Interviewer: The target is a YtkA-like domain-containing protein from Paenibacillus.

Target sequence: MLNSRKLNVLLSLIIAATVSGCSGGKGDNNHMHAESNMSMEPIKVELSWSPLQVAAGQKVVFEALVTQDGQPVDDAKEVLFEVVNKNDKGQKLEFAGESSGDGIYKAEGTMEADGEFTVTSHVTARTQHSMPSKKLVVQP

Starting minibinder: DEEEEEKLRLIYEIFRLKEEYLRRYRDDPELSELLEIQFRNFLVVNIDIPPDMSDEEIIEAMKSVDPDRLEKMYKAYEKTLELLIDEYLKR

Backbone model:
């Protein structure tokens, strides 16, 4: 049975959304859009690297593709690639990503040691934070 | 067992942050809506939950997240709350 608190929360969200829409619609749409970077669509971060097969001593280019509602996001406040050894958490590397346009951020690093690592891209953009992770196996 | 207790503490700290900000700004319906949407987006982008999950279902999903990741999520959520408030008040 849905309790009255959950129903009240749902009703409040609906009312707040319609009131904001009505208030925002009072002025020109250009005025509201020019004033706000408050798009509330979730950002999407796609983490990858090249080459896909990595051996110790090789250079790796880490990449994050950042989009919102299918559009590139080139104004991220922070993009940080974190690489942590799964069997030695004290072995951690961090590389700051640099924008190359079209929502793409890149950083180059060298994987000195072999092993299994967790790569996390920490992206702060549009008042949101996304931190997808993938496993990287570095061969001897 | 201590790891399970730490995970539960971190999960509840995330929810307490959300409720604290909602309470602080309860007289501003627009900001309250943005805070609710931001929390939902935070979960969608970082633990890939379906929409319309109950709080109980969200808590269960977060229990499968590694404690180190939960701690990073807590710090990131706190940061994004501050960013949202700053952007909102600036307009």

Designer: Every structure and outcome here is a computational prediction, not a laboratory measurement.

Interviewer: Does the first step, E33L with N41V in the binder, improve complementarity with the target?

Designer: No, predicted binding worsens sharply. The binder's Glu33 has no stable contact, while its Asn41 hydrogen-bonds to the backbone of target Met40 and rests against Pro42. The variant cannot be placed reliably, so the cause is unclear.

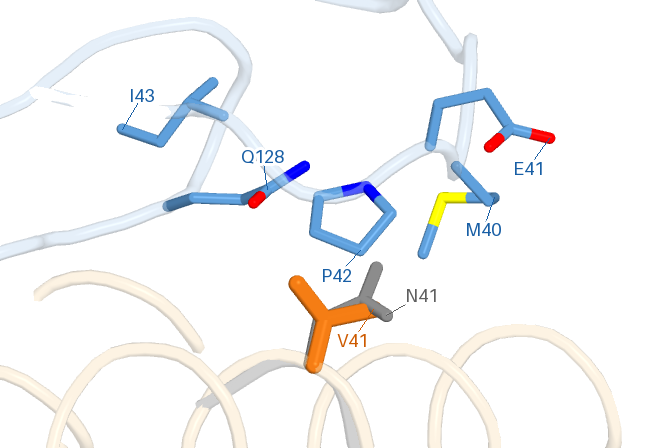
N41V overlaid on the earlier pose near target Met40 and Pro42, with the old side chain gray, the new orange and the target blue. Each close-up shows one of several predicted models, with close polar atoms joined by dashes; the text goes by what most predictions agree on, which may be fewer bonds.

Interviewer: Do E87P and R91H weaken the interaction?

Designer: Yes, greatly, in the model. Position 87 loses its packing against target Thr127, and 91 its glancing touch on target Glu35. Proline may also disrupt the binder's fourth helix.

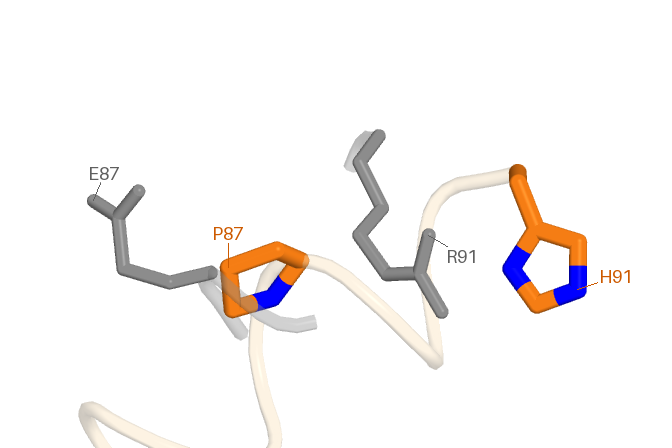
E87P and R91H, with the old binder overlaid on the new pose.

Interviewer: Tell me whether Y12K with V45Q affects binding.

Designer: It seems to: predicted binding improves, and this becomes the current lead. Val45 lies against target Pro42 and Ser130; in a shifted pose, glutamine hydrogen-bonds to the target's Ile43 backbone and Gln128. Its longer, polar side chain plausibly suits these partners. Position 12 makes no lasting contact either way, though neither substitution is isolated.

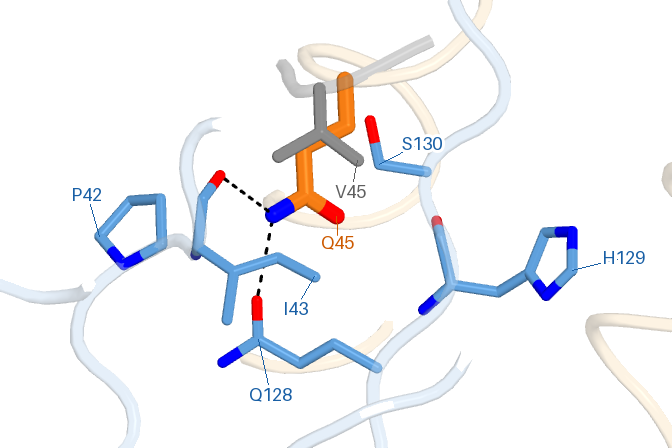
V45Q beside target Pro42, Ile43, Gln128 and Ser130.

Interviewer: Is D66N with M73K an improvement or a regression over the current lead?

Designer: A predicted regression. Position 66 loses its salt bridge to target Lys89. Lys73 still meets target Met131, but the binder shifts: its Asn46 and Arg69 lose their bonds to that residue's backbone, and its Asn41 leaves target Pro42. A charge may suit this greasy spot poorly.

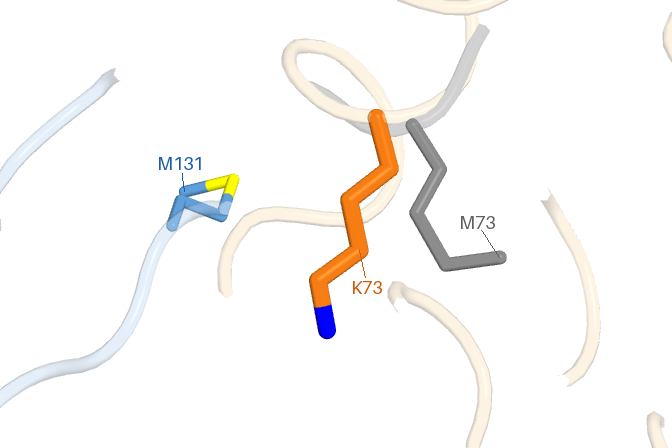
M73K overlaid beside target Met131.

Interviewer: Do Q45W and E87Q improve the fit?

Designer: No, modelled binding is much worse. Tryptophan packs against target Pro42 and Ile43 and keeps the backbone bond, but loses the bond to Gln128. As the pose moves, binder residue 87 trades target Thr127 for Asn37 and Met38. Either substitution could be responsible.

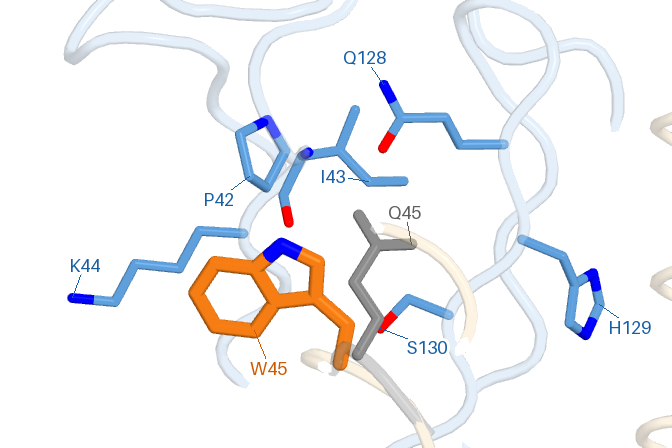
Q45W near target Pro42, Ile43 and Gln128.

Interviewer: Does Q38E with N41S loosen the interaction?

Designer: Yes, it is predicted to weaken. Both positions keep their packing, but hydrogen bonds to the target backbone disappear: from 38 to Thr127, from 41 to Met40, and from the unchanged Gln45 to Ile43. Glutamate lacks glutamine's hydrogen-bond donor, and serine may be too short.

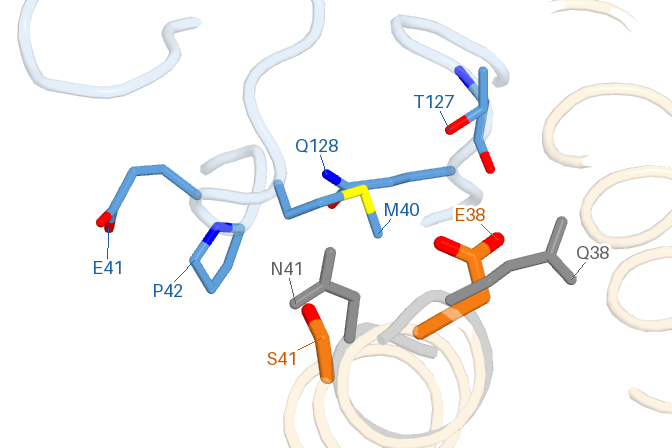
Q38E and N41S near target Met40, Pro42 and Thr127.

Interviewer: Do Q38F and R91V have any effect on binding?

Designer: They seem to: computed binding falls steeply. The pose shifts, and phenylalanine stays against target Met40 but cannot hydrogen-bond to Thr127. Valine loses the contact that the long arginine makes with target Met38. Both losses may matter.

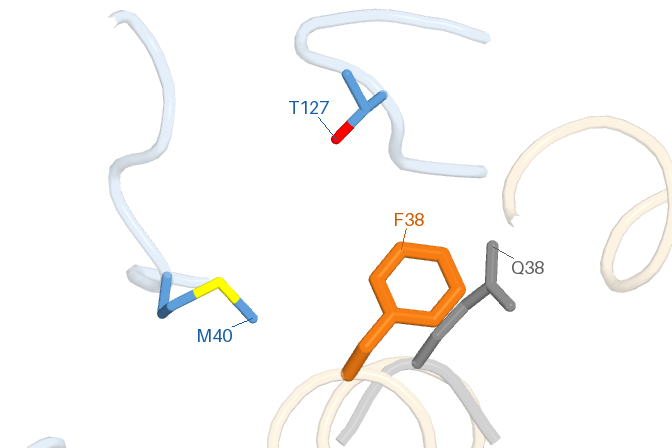
Q38F beside target Met40 and Thr127.

Interviewer: Is K75Y with A76Y a gain or a setback?

Designer: A predicted gain, so both join Y12K and V45Q in the current lead. Ala76 touches only target His129, whereas tyrosine also reaches His122, probably filling space that a methyl group cannot. The pose adjusts, bringing binder Lys72 against target Met131. Position 75 has no stable contact before or after.

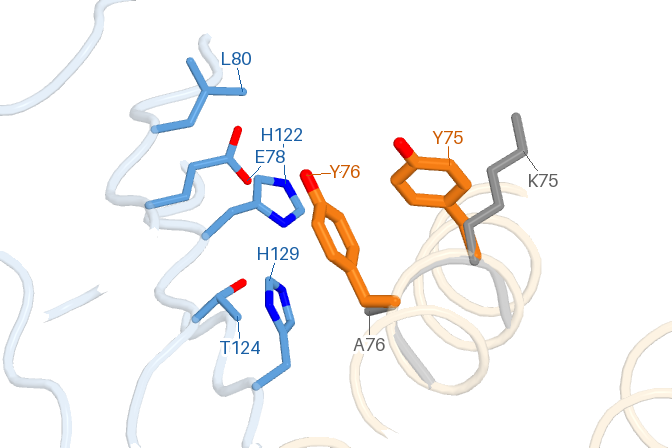
K75Y and A76Y overlaid, with target His122 and His129.

Interviewer: Do E19Q and E36D improve complementarity?

Designer: No, predicted binding is about unchanged, so the current lead stays. Position 19 swaps a salt bridge with target Lys6 for a faint brush against Ser12 and Leu13, and 36 leaves target Val9. Those contacts look dispensable.

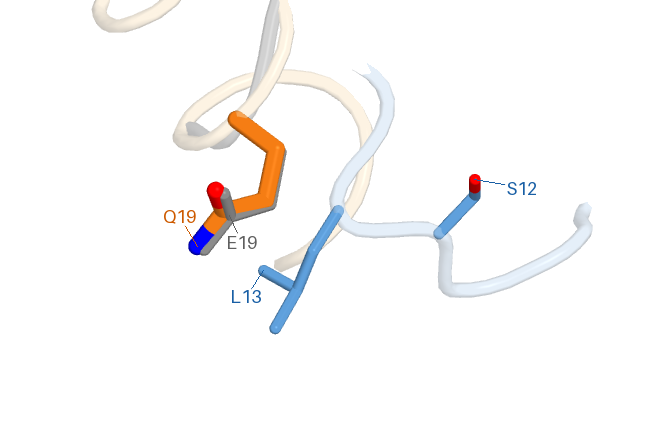
E19Q overlaid near target Ser12 and Leu13.

Interviewer: Does E36R with Q45N weaken the interaction?

Designer: Yes, according to the prediction. In a shifted pose, Asn45 keeps target Gln128 and Ser130 but loses the Ile43 backbone bond, perhaps because it is one carbon shorter. Position 36 also loses target Val9.

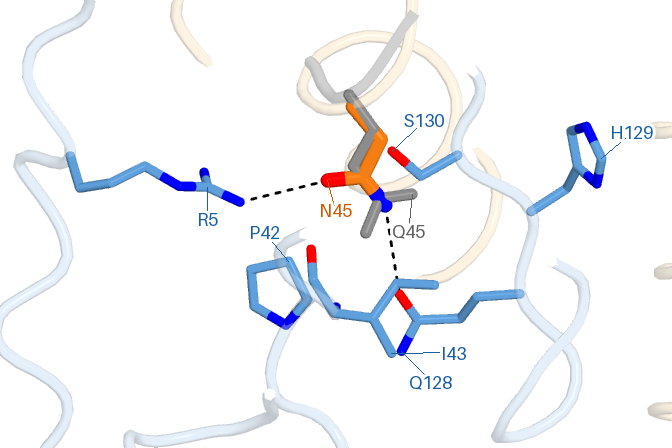
Q45N overlaid near target Ile43, Gln128 and Ser130.

Interviewer: Tell me whether P51R with L83V changes binding.

Designer: It doesn't appear to in the model. Arg51 only grazes target Pro42, and valine preserves leucine's packing on target Lys77 and Thr127. With the binder repositioned, its Glu87 pairs with target Lys77 and its Asn41 meets target Gln128, while its Thr80 leaves target His129.

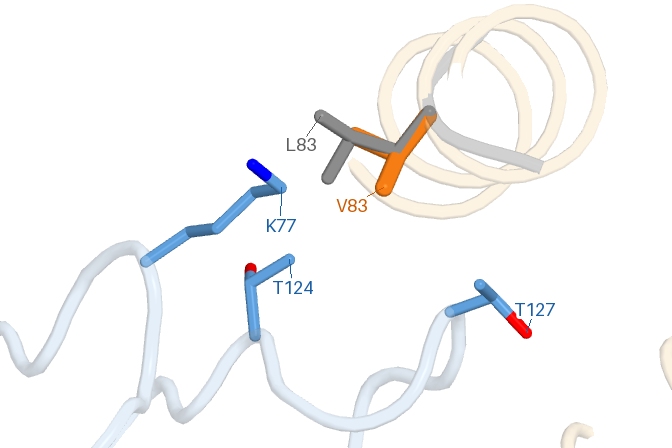
L83V overlaid beside target Lys77 and Thr127.

Interviewer: Is I37V with D66Q an improvement or a regression?

Designer: Neither; it is predicted to perform on par. The smaller valine keeps target Met40 but not Leu13, and binder Leu83 slips off target Lys77. Position 66 again loses its bridge to target Lys89, suggesting that M73K is the costlier half of the earlier step with D66N.

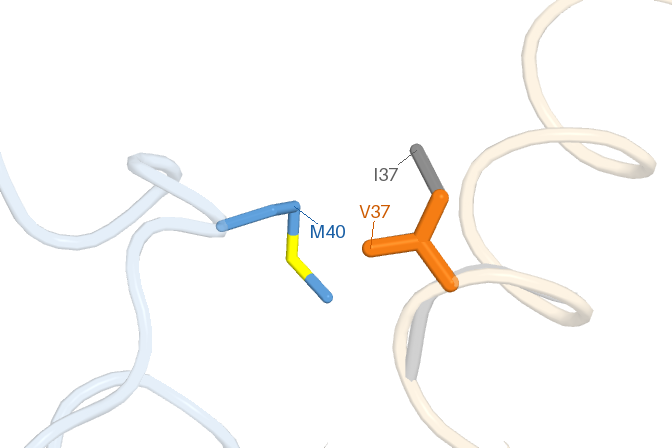
I37V overlaid beside target Met40.

Interviewer: Do N46Q and T80H make the surfaces match better?

Designer: No, expected binding is far worse. Binder Asn46 bonds to the target backbone at His129 and Met131; glutamine keeps only the first bond. His80 adds packing on target Thr124 and bonds to Gln128 and His129, but the pose shifts. Extra contacts need not mean a better fit.

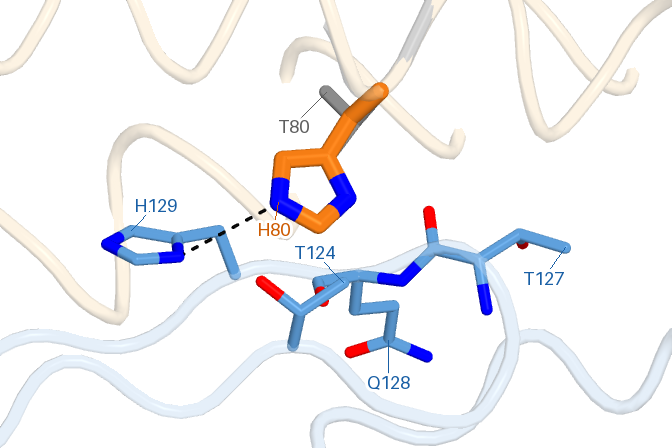
T80H among target Thr124, Thr127, Gln128 and His129.

Interviewer: Does Q45R with K72I weaken binding?

Designer: Yes, modelled binding drops. Arginine keeps the bond to target Ile43 but exchanges Gln128 and Ser130 for Pro42. Isoleucine holds target Met131 and removes a like charge near Lys92, yet gives up the Glu82 salt bridge and His122 packing. New contacts elsewhere apparently do not compensate.

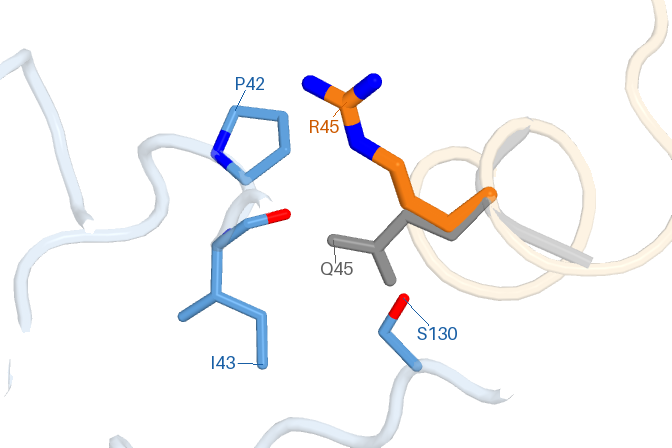
Q45R overlaid near target Pro42, Ile43 and Ser130.

Interviewer: Do E19D and E36K affect the interaction?

Designer: They don't appear to in the prediction. The salt bridge to target Lys6 and the packing on target Val9 both vanish, again suggesting that they contribute little.

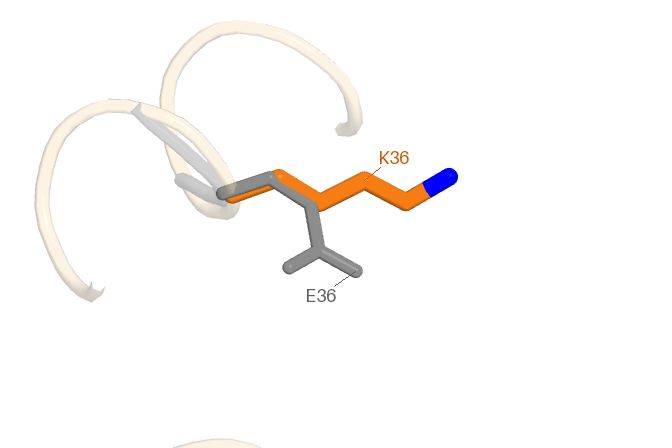
E36K, with the old binder overlaid on the new pose.

Interviewer: Is E36A with N41I better or worse than the current lead?

Designer: Neither; computed binding is comparable. Ala36 leaves target Val9. Ile41 gives up the backbone bond to target Met40 but packs against Met40, Pro42 and Gln128, so enough nonpolar contact may replace that bond.

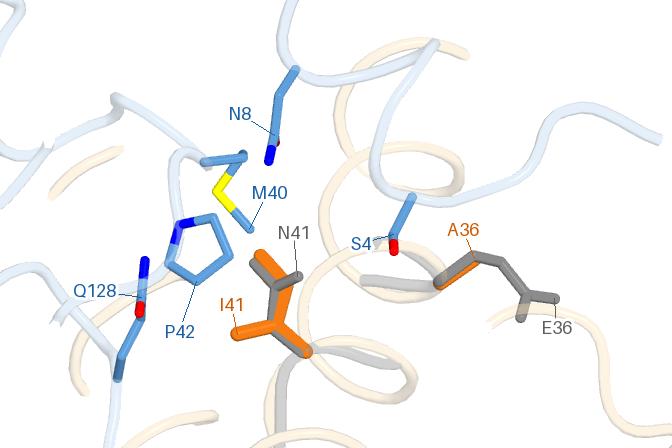
E36A and N41I overlaid, with target Met40, Pro42 and Gln128.

Interviewer: Do S32R and L34D improve complementarity?

Designer: No, predicted binding stays level. Position 32 remains unengaged, and Asp34 rests on target Met40 as leucine does, so that contact apparently tolerates a charge. Binder Glu87 leaves target Thr127 without evident cost.

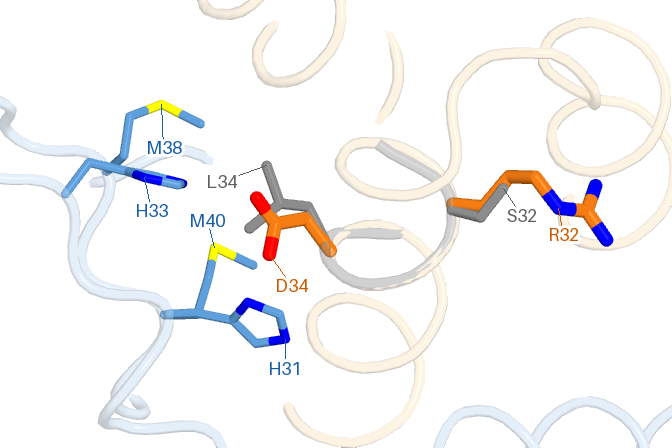
S32R and L34D overlaid, with target Met38 and Met40.

Interviewer: Does E36W with L84Y weaken the interaction?

Designer: Yes, it weakens in the model. Trp36 loses target Val9, while Tyr84 adds target Met40 to leucine's contacts with Met38 and Thr127. Despite other gains, the shifted binder loses Gln38's bond to target Thr127, Asn41's packing on target Pro42 and Gln45's on target Ser130. The larger ring at 84 may crowd this region.

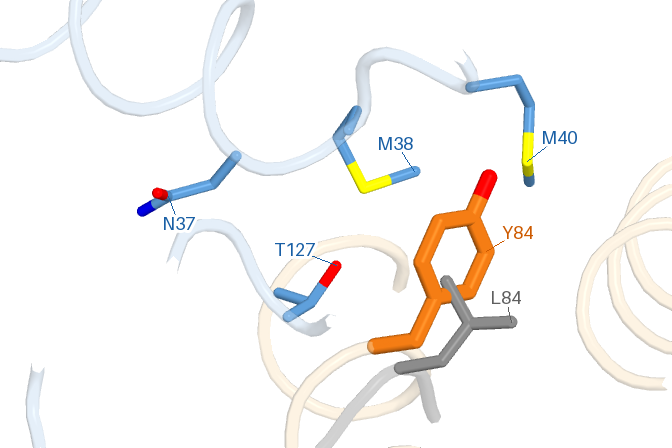
L84Y near target Met38, Met40 and Thr127.

Interviewer: Tell me whether E36I with S54M affects binding.

Designer: It isn't predicted to. Position 36 lets go of target Val9, and loop position 54 has no lasting contact with either side chain.

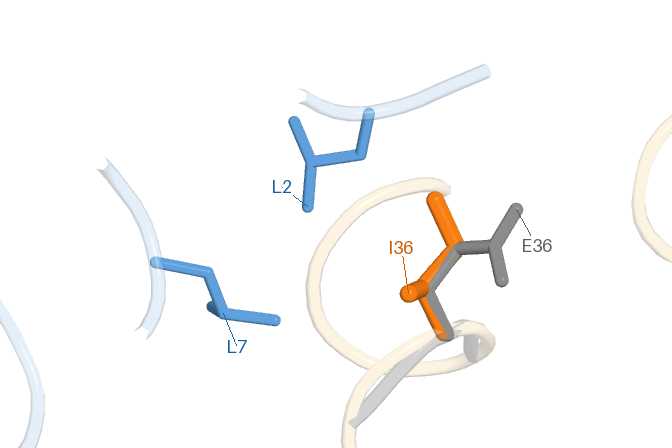
E36I overlaid near target Leu2 and Leu7.

Interviewer: Which design comes out best overall?

Designer: The one carrying Y12K, V45Q, K75Y and A76Y. It is predicted to bind far better than the start, with a confidently modelled interface.

Final sequence: DEEEEEKLRLIKEIFRLKEEYLRRYRDDPELSELLEIQFRNFLVQNIDIPPDMSDEEIIEAMKSVDPDRLEKMYYYYEKTLELLIDEYLKR

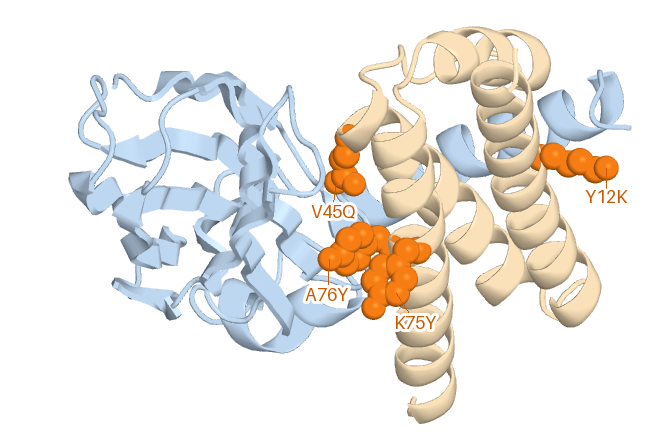
The final complex, with the target pale blue, the binder pale orange and the changed side chains as orange spheres.

Interviewer: What does this target want from a binder?

Designer: The predictions favor amides of the right length along the binder's second helix: Gln38 for the target's Thr127 backbone, Gln45 for its Ile43 backbone and Gln128, and Asn46 for its His129 and Met131 backbone. Position 41 accepts either asparagine's hydrogen bond or isoleucine's packing.

On the fourth helix, they favor an aromatic Tyr76 against target His122 and His129, Arg69 and nonpolar Met73 at target Met131, and a positive Lys72 opposite target Glu82.

They disfavor variants with bulky rings at binder positions 38, 45, 80 or 84, lysine at 73, or replacements for Gln38, Gln45, Asn46, Glu87 or Arg91. Positions 19, 34, 36, 37, 66 and 83 tolerate at least some change. Because the substitutions come in pairs, each single-position preference remains an inference.